The target was phosphatidylethanolamine-binding protein, with the sequence: MKITSKSFKHKEMIPKKFTCQGSDINPSLDIEEIPQGAKSLVLVMDDPDAPGGVWVHWVMYNIPITKTVEEDSSPGEEVINSFGKKSYGGPCPPSGTHRYYFKIYALDTKLELGKDVNLNDLKKAMQGHILDESQIVGLYKKE

The starting design was a 65-residue minibinder: RTVEERVRAINRLMRRVRRKVRARGNRNLERAFEETAARINRALDAGDVTLADAIAHYLPYFERQ

The predicted pose of the binder on its target:
């Protein structure tokens, strides 16, 4: 499985449009080589370079099998992020250049998690169901 | 600025943002703010004001929700 974006290349700068300094909407993502038997996708965007621990920017599960996550879209069930919202929060590093990981997982099942699911609940529910995973890394430094 | 002035500024910012977050009545937003505030307070308790200040740069985002 492979994840790419039309908006930035792996280890390159994320355009300002998709950050706190722009429109703060998600970029488009293209997903190739999705394994046979996949029933859903999970997307987790996080920043391990954040001060004080990993900062979670965007989490969705039960994404239908699709080759494209469109710009400014929410095709899955959203989970609360470190901003306290269930929607994309763009790169906003307080200083320096941070790495933003867009992680994609193909699951052999859909998940039924109820309300108020957090990322830890999601990660536990994914165990034993991951067929493949991939990631793309974007960089951002505040202008 | 002195260490004491930086600590006071961080605490003023946390109080301001806490007030606004509580006024919104959003439990998810309040929980995420308090988790961030806890990270700041742990850094302050360890005497790491530079780290506390770096984490505090996330606080204004809670006001915009």
């Amino acid at each position: 499985m492979k994840i790419t974006s039309k908006s930035f290349k792996h280890k390159e700068m994320i355009p300002k449009k998709f950050t706190c300094q722009g429109s703060d909407i998600n970029p488009s993502l293209d997903i190739e080589e999705i394994p046979q038997g996949a029933k859903s996708l999970v997307l987790v965007m996080d920043d391990p370079d954040a001060p004080g621990g990993v900062w979670v920017h965007w989490v969705m599960y039960n994404i239908p099998i699709t080759k494209t996550v469109e710009e400014d879209s929410s095709p899955g069930e959203e989970v609360i992020n470190s901003f306290g919202k269930k929607s994309y929060g763009g790169p906003c590093p307080p200083s320096g250049t941070h790495r933003y990981y867009f992680k994609i997982y193909a699951l052999d099942t859909k998940l039924e998690l109820g309300k108020d699911v957090n990322l830890n609940d999601l990660k536990k529910a994914m165990q034993g169901h991951i067929l493949d995973e991939s990631q793309i890394v974007g960089l951002y430094k505040k202008e | 600025r002195t260490v004491e002035e930086r600590v006071r500024a961080i605490n003023r910012l946390m109080r301001r943002v806490r007030r606004k977050v509580r006024a919104r009545g959003n439990r998810n937003l309040e929980r995420a703010f308090e988790e961030t505030a806890a990270r700041i307070n742990r850094a302050l308790d360890a005497g790491d004001v530079t780290l506390a200040d770096a984490i505090a740069h996330y606080l204004p985002y809670f006001e915009r929700q």

The site consisted mostly of target loops, chiefly Ala50 to Val54, Ile80 to Lys85 and Cys92 to Ser95, together with the strand residue Trp55. On binder helix 2, Asn28 lay against target Ile80 and Thr36 against target Trp55, while Arg39 met the glycine-rich first loop. On helix 3, Leu51, Ala54 and Ile55 gathered around target Pro51, and His57, Tyr58, Tyr61 and Phe62 spread over a surface that included target Trp55, Phe83, Cys92 and Pro94.

All structures and effects on binding described here were computed by structure prediction, and none was measured in a laboratory. Each step introduced mutations into the best design so far, called the reference, and was compared with it.

## Step 1: Thr36Met/Tyr58Asn

With Thr36Met/Tyr58Asn, predicted binding deteriorated sharply relative to the starting design. Binder Thr36 had touched target Trp55, and binder Tyr58 had spanned target Pro51, Trp55 and Pro94. The variant could not be placed reliably on the target. Losing the aromatic ring or crowding the tryptophan with methionine might each have been responsible.

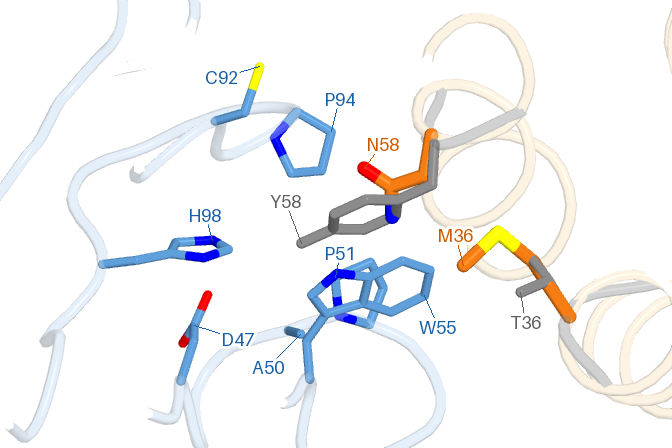
Tyr58Asn and Thr36Met, laid onto the reference pose near target Pro51, Trp55 and Pro94, with old side chains gray, new ones orange and target residues blue. These views use one predicted model apiece and draw its polar contacts as dashes; some don't hold up in repeat predictions, and the text doesn't count them.

## Step 2: Ala32Leu/Gln65Trp

Following Ala32Leu/Gln65Trp, the binder was predicted to bind much less tightly. Its Ala32 had only grazed target Asn81 to Gly84, whereas leucine reached target Ile80. Tryptophan replaced an unengaged terminal glutamine and lay against target Lys85. Further contacts appeared elsewhere, so the contacts alone did not explain the decline.

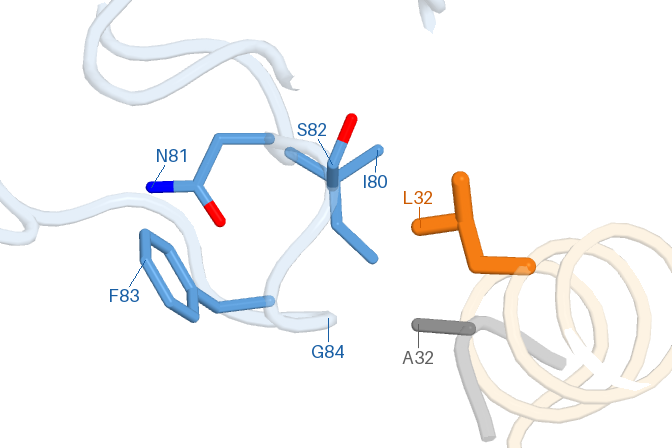
Ala32Leu beside target Ile80 to Gly84.

## Step 3: Arg39Gln/Ala54Met

For the Arg39Gln/Ala54Met variant, binding was expected to be far weaker than the reference's. Binder Arg39 had hydrogen-bonded to the backbone of target Gly53 and Val54, but glutamine bonded to that of Gly52 instead. Binder Met54 retained alanine's contact with target Pro51. The shorter, neutral glutamine may have held the loop less well, although its effect was not isolated.

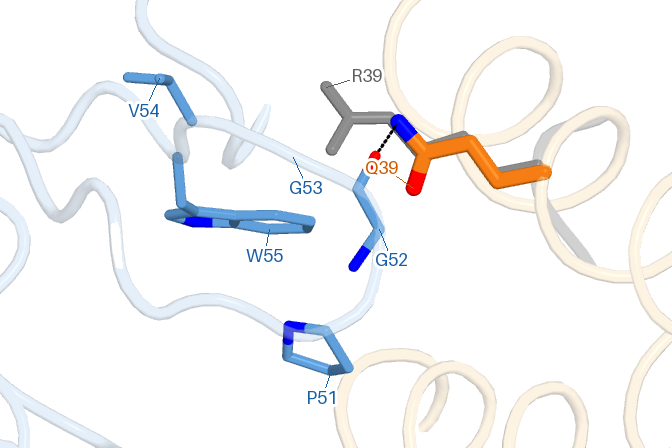
Arg39Gln beside target Gly52, Gly53 and Val54.

## Step 4: Thr36Asp/Tyr58Phe

The Thr36Asp/Tyr58Phe variant showed greatly reduced predicted binding. Both original residues had contacted target Trp55, and no dependable bound arrangement emerged without them. A carboxylate is costly to bury against a largely nonpolar ring, which could account for the result, but removal of the tyrosine hydroxyl may also have mattered.

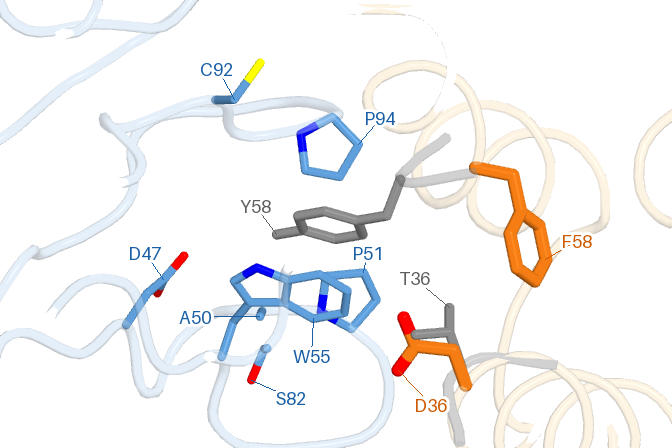
Tyr58Phe and Thr36Asp, laid onto the reference pose near target Pro51, Trp55 and Pro94.

## Step 5: Arg39Leu/Phe62Ser

With Arg39Leu/Phe62Ser, modelled binding fell far below that of the reference, and the binder's position became uncertain. Leucine could not supply arginine's hydrogen bonds to the target backbone, and serine offered little to replace the phenylalanine ring against target Trp55 and Phe83. Either loss might have sufficed.

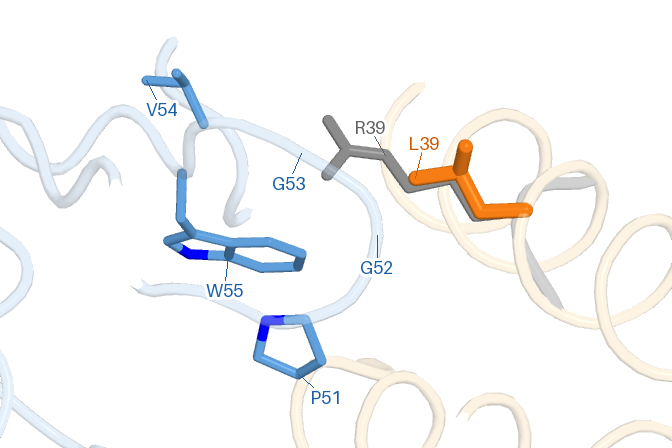
Arg39Leu, laid onto the reference pose near target Pro51 to Trp55.

## Step 6: Arg39Gln/Gln65Met

Following Arg39Gln/Gln65Met, the binder was predicted to hold the target much less tightly. Its Gln39 still touched target Gly52 but made no backbone hydrogen bonds, and its Thr36 lost contact with target Trp55. Binder position 65 made no lasting contact before or after, which pointed to the loss of arginine as the likelier cause.

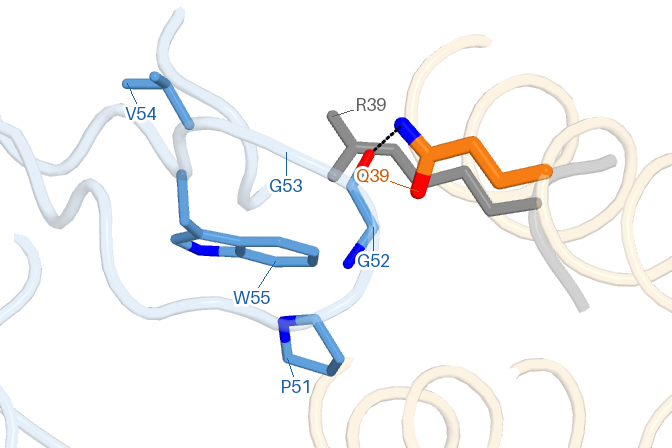
Arg39Gln with target Pro51 to Trp55.

## Step 7: Ala54Glu/Phe62Ile

For the Ala54Glu/Phe62Ile variant, binding was expected to be stronger than the reference's, and both mutations were carried forward. Binder Glu54 remained against target Pro51 and added a hydrogen bond to target Ser95. Binder Ile62 kept the contact with target Phe83 but gave up that with Trp55. Elsewhere, binder Arg39 now reached target Trp55, and binder Gln65 met target Lys85. The new polar contact or a better fit of the smaller isoleucine could have produced the gain.

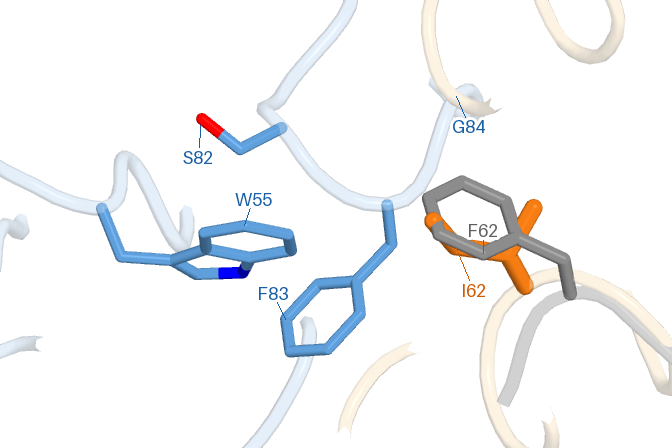
Phe62Ile near target Trp55 and Phe83.

## Step 8: Asn28Gln/Tyr61Pro

The Asn28Gln/Tyr61Pro variant showed much poorer predicted binding than the new reference. Glutamine preserved the contact with target Ile80, but proline made none of tyrosine's contacts with target Cys20, Phe83 and Cys92. Binder Arg39, Ile62 and Gln65 also lost contacts. Proline lacks the backbone amide hydrogen used in a helix, so it may have distorted the end of helix 3 as well as removing an aromatic surface.

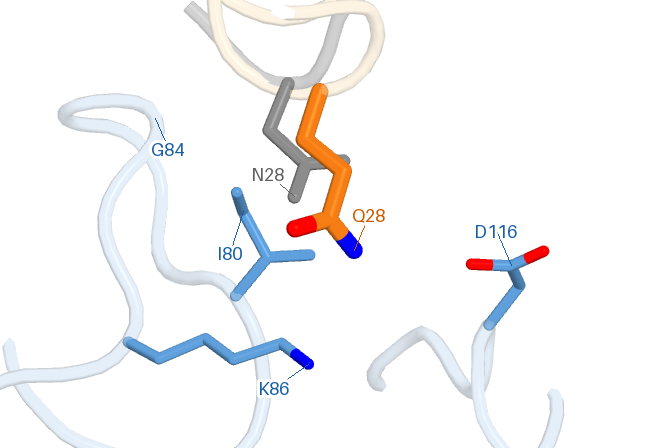
Asn28Gln near target Ile80 and Gly84.

## Step 9: Tyr58Met/Arg64Met

With Tyr58Met/Arg64Met, computed binding deteriorated severely. Binder Met58 touched target Trp55 and Pro94 but no longer Pro51, while position 64 stayed clear of the target. The hydrogen bond to target Ser95 and the contact of binder Tyr61 with target Cys20 also disappeared. A flexible chain was apparently a poor substitute for a ring bridging two prolines and a tryptophan.

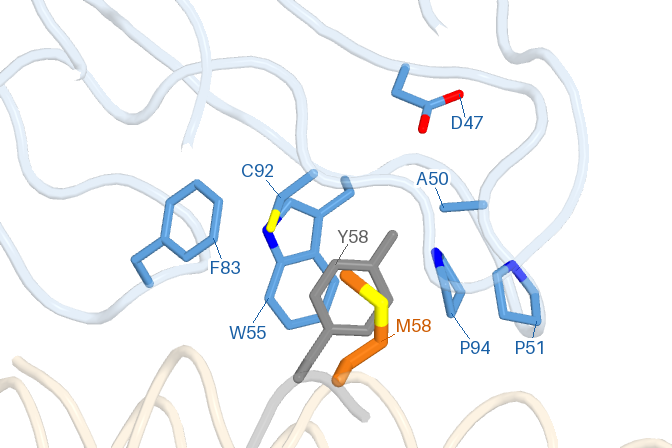
Tyr58Met among target Pro51, Trp55 and Pro94.

## Step 10: Ile55Gln/Tyr58Phe

Following Ile55Gln/Tyr58Phe, the binder was predicted to bind far less tightly, with no well-defined pose. Glutamine put a polar group where binder Ile55 had covered target Pro51. As in step 4, phenylalanine at binder position 58 came with another potentially damaging mutation, so a role for the hydroxyl remained plausible but unproven.

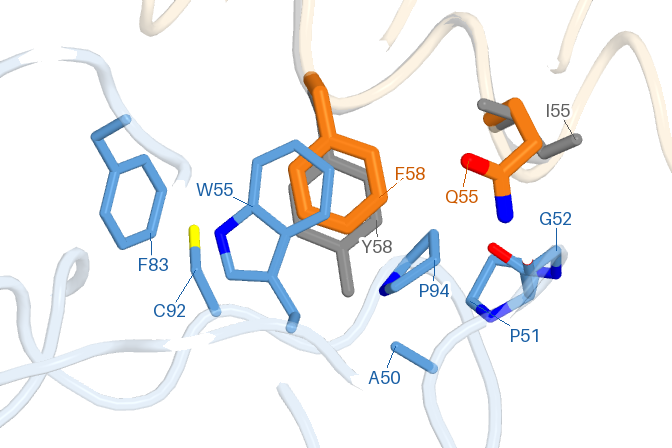
Tyr58Phe and Ile55Gln, laid onto the reference pose near target Pro51, Gly52 and Trp55.

## Step 11: Ala32Thr/Arg39Phe

For the Ala32Thr/Arg39Phe variant, expected binding was much weaker than the reference's, and the complex could not be modelled with confidence. Binder Ala32 had merely brushed the target, whereas Arg39 had hydrogen-bonded to the backbone of target Gly52, Gly53 and Val54. A phenyl ring cannot donate such bonds, making it the more obvious suspect, though threonine could have contributed.

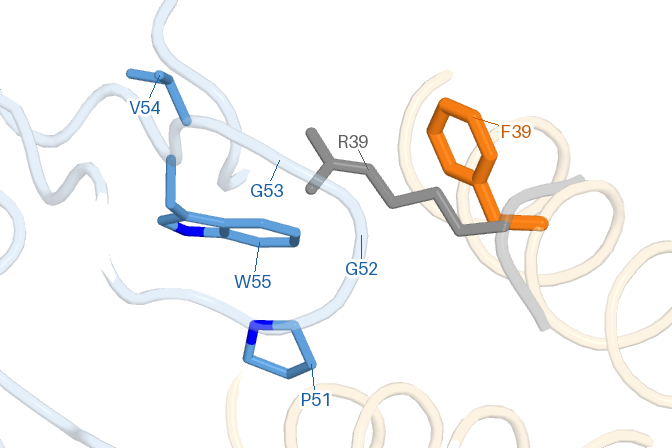
Arg39Phe beside target Gly52 to Trp55.

## Step 12: Ala32Val/His57Tyr

The Ala32Val/His57Tyr variant showed improved predicted binding and became the reference. Binder Val32 settled against target Ile80, Ser82 and Gly84, in a loop that alanine had scarcely reached. Binder His57 had touched only target Pro94, whereas tyrosine lay along Cys92, Pro93 and Pro94 and hydrogen-bonded to the target's Cys92 backbone and Lys142. Both mutations enlarged their local contact, so neither could be credited alone. Together they seemed to outweigh the lost contacts of binder Arg39 with target Trp55 and binder Tyr61 with target Cys20.

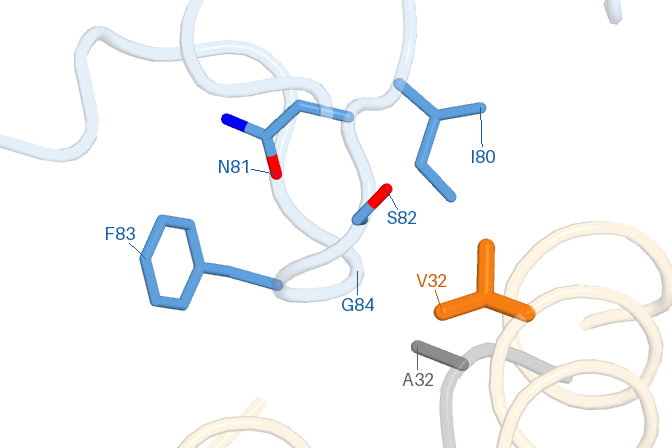
Ala32Val beside target Ile80, Ser82 and Gly84.

## Step 13: Arg31Asn/Tyr57Trp

With Arg31Asn/Tyr57Trp, predicted binding remained about the same, and the reference was retained. Binder Arg31 had made only glancing contact with target Asn118, and asparagine made no steady contact. Binder Trp57 lacked tyrosine's hydrogen bonds but rested against target Cys92, Pro94 and Lys142, suggesting that a broad aromatic face mattered more here than those particular bonds.

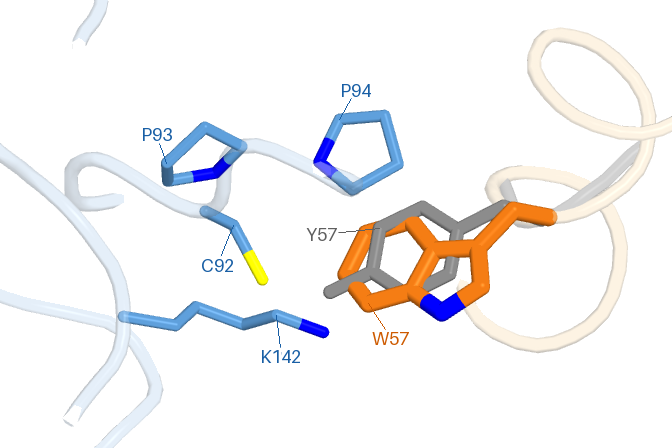
Tyr57Trp near target Cys92, Pro94 and Lys142.

## Step 14: Thr36Tyr/Arg39Trp

Following Thr36Tyr/Arg39Trp, the binder was expected to bind far less tightly, and no reliable pose was found. Two bulky rings replaced the small threonine beside target Trp55 and the arginine bonded to target Gly53 and Val54. Crowding on adjacent turns of helix 2 may have compounded the loss of arginine's hydrogen bonds.

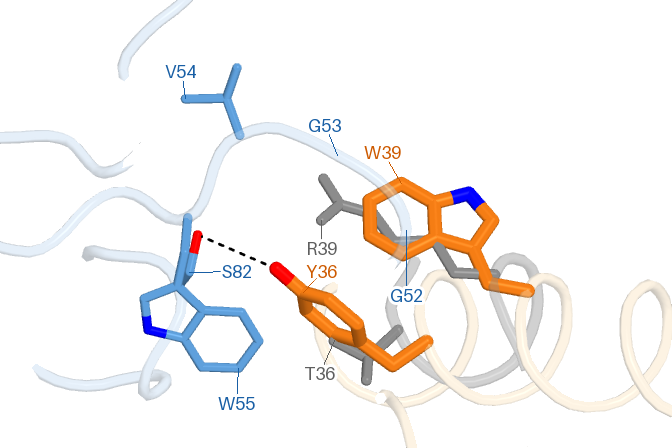
Arg39Trp and Thr36Tyr near target Gly52 to Trp55 and Ser82.

## Step 15: Asn28Met/Ile55Trp

For the Asn28Met/Ile55Trp variant, binding was predicted to be much weaker than the reference's, with the binder's placement unresolved. Its Asn28 had contacted target Ile80, and its Ile55 had fitted against target Pro51 and Gly52. Tryptophan may have been too large for that close approach, although an effect of methionine could not be excluded.

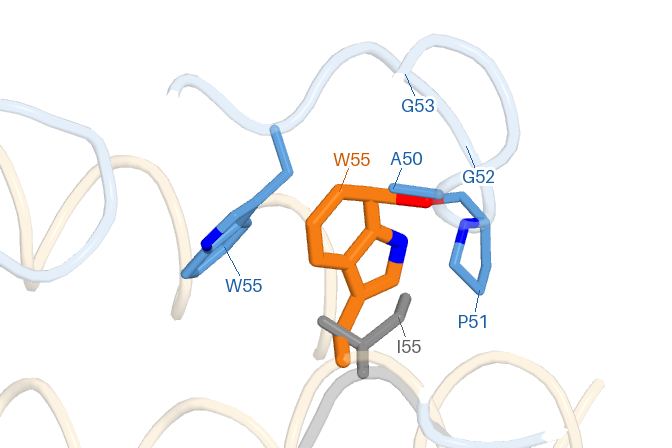
Binder mutation Ile55Trp beside target Pro51, Gly52 and Trp55.

## Step 16: Asn28Thr/Tyr57Val

The Asn28Thr/Tyr57Val variant showed reduced predicted binding. Threonine maintained the contact with target Ile80, but binder Val57 reached only target Pro94, giving up tyrosine's interactions with target Cys92, Pro93 and Lys142. The smaller footprint at position 57 offered the simplest explanation.

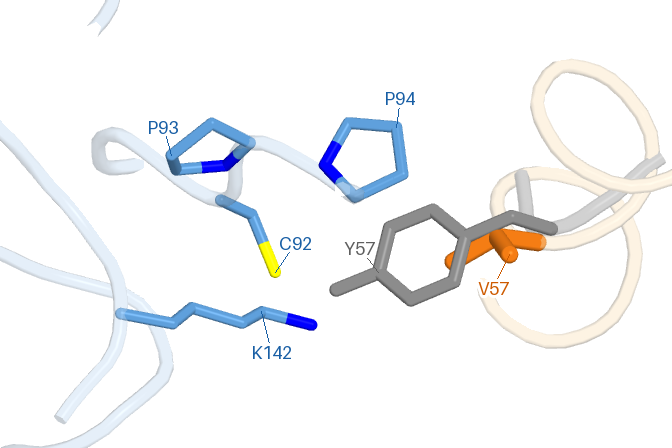
Tyr57Val near target Cys92 to Pro94 and Lys142.

## Step 17: Tyr57Met/Ile62Leu

With Tyr57Met/Ile62Leu, modelled binding declined relative to the reference. Like valine, methionine touched only target Pro94, while binder Leu62 stayed against target Phe83. Binder Arg39 gained a backbone hydrogen bond to target Gly52, but binder Val32 and Tyr61 lost contact with target Gly84 and Cys92, respectively. The result again suggested a preference for a large ring at position 57.

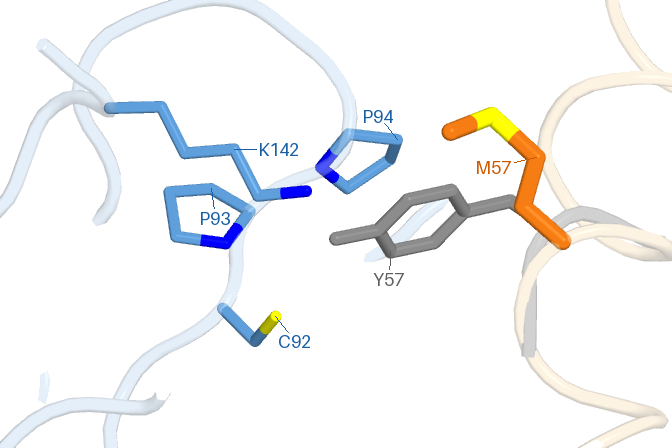
Tyr57Met near target Cys92 to Pro94 and Lys142.

## Step 18: Val32Leu/Glu54Phe

Following Val32Leu/Glu54Phe, the binder was predicted to bind much less tightly and had no settled position on the target. Leucine may have overfilled valine's space against target Ile80, Ser82 and Gly84, which would agree with step 2. Phenylalanine could equally have been too bulky where glutamate had lain beside target Pro51.

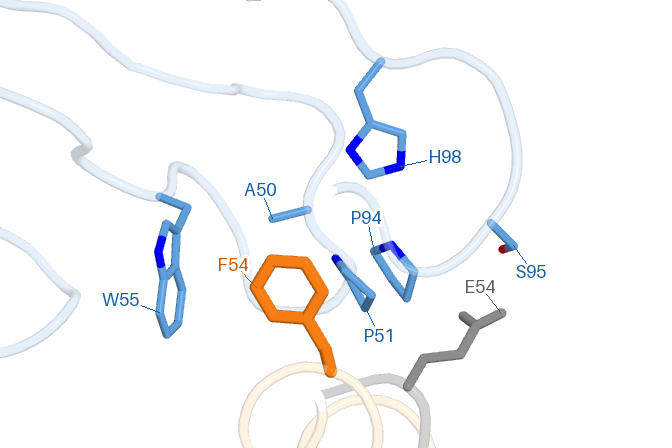
Glu54Phe near target Pro51, Pro94 and Ser95.

## The resulting design

The best design overall was that of step 12: RTVEERVRAINRLMRRVRRKVRARGNRNLERVFEETAARINRALDAGDVTLADEIAYYLPYIERQ

It differed from the start by Ala32Val/Ala54Glu/His57Tyr/Phe62Ile. Its predicted binding was far stronger, and its interface was modelled with confidence.

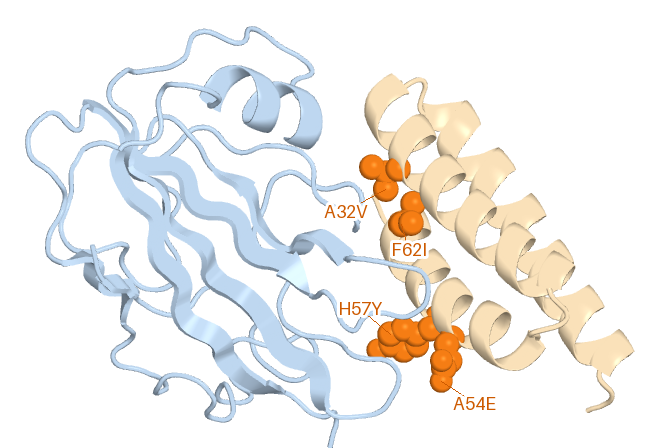
The final complex, with the target pale blue, the binder pale orange and the side chains that differ from the start shown as orange spheres.

Because mutations came in pairs, the preferences at single positions remained inferences. On binder helix 2, the predictions favored arginine at 39, donating hydrogen bonds to the backbone of target Gly53 and Val54. They also favored compact side chains nearby: threonine at 36 against target Trp55, and valine at 32 against target Ile80, Ser82 and Gly84.

On helix 3, they favored aromatic faces: tyrosine at 58 across target Pro51, Trp55, Phe83 and Pro94, tyrosine at 61 against target Phe83 and Cys92, and tyrosine or tryptophan at 57 along target Cys92 to Pro94. Isoleucines at 55 and 62 supplied nonpolar contact with target Pro51 and Phe83, respectively. Glutamate suited position 54, although its hydrogen bond to target Ser95 did not persist in the final model.

The predictions disfavored variants that replaced binder Arg39 or Tyr58, put proline at 61, removed the ring at 57, placed charge at 36 or a polar group at 55, or introduced bulky side chains at 32, 36, 54 or 55. Overall, they favored a binder that hydrogen-bonded to the target's glycine-rich loop, laid rings over its prolines and aromatic residues, and kept the surrounding side chains modest in size.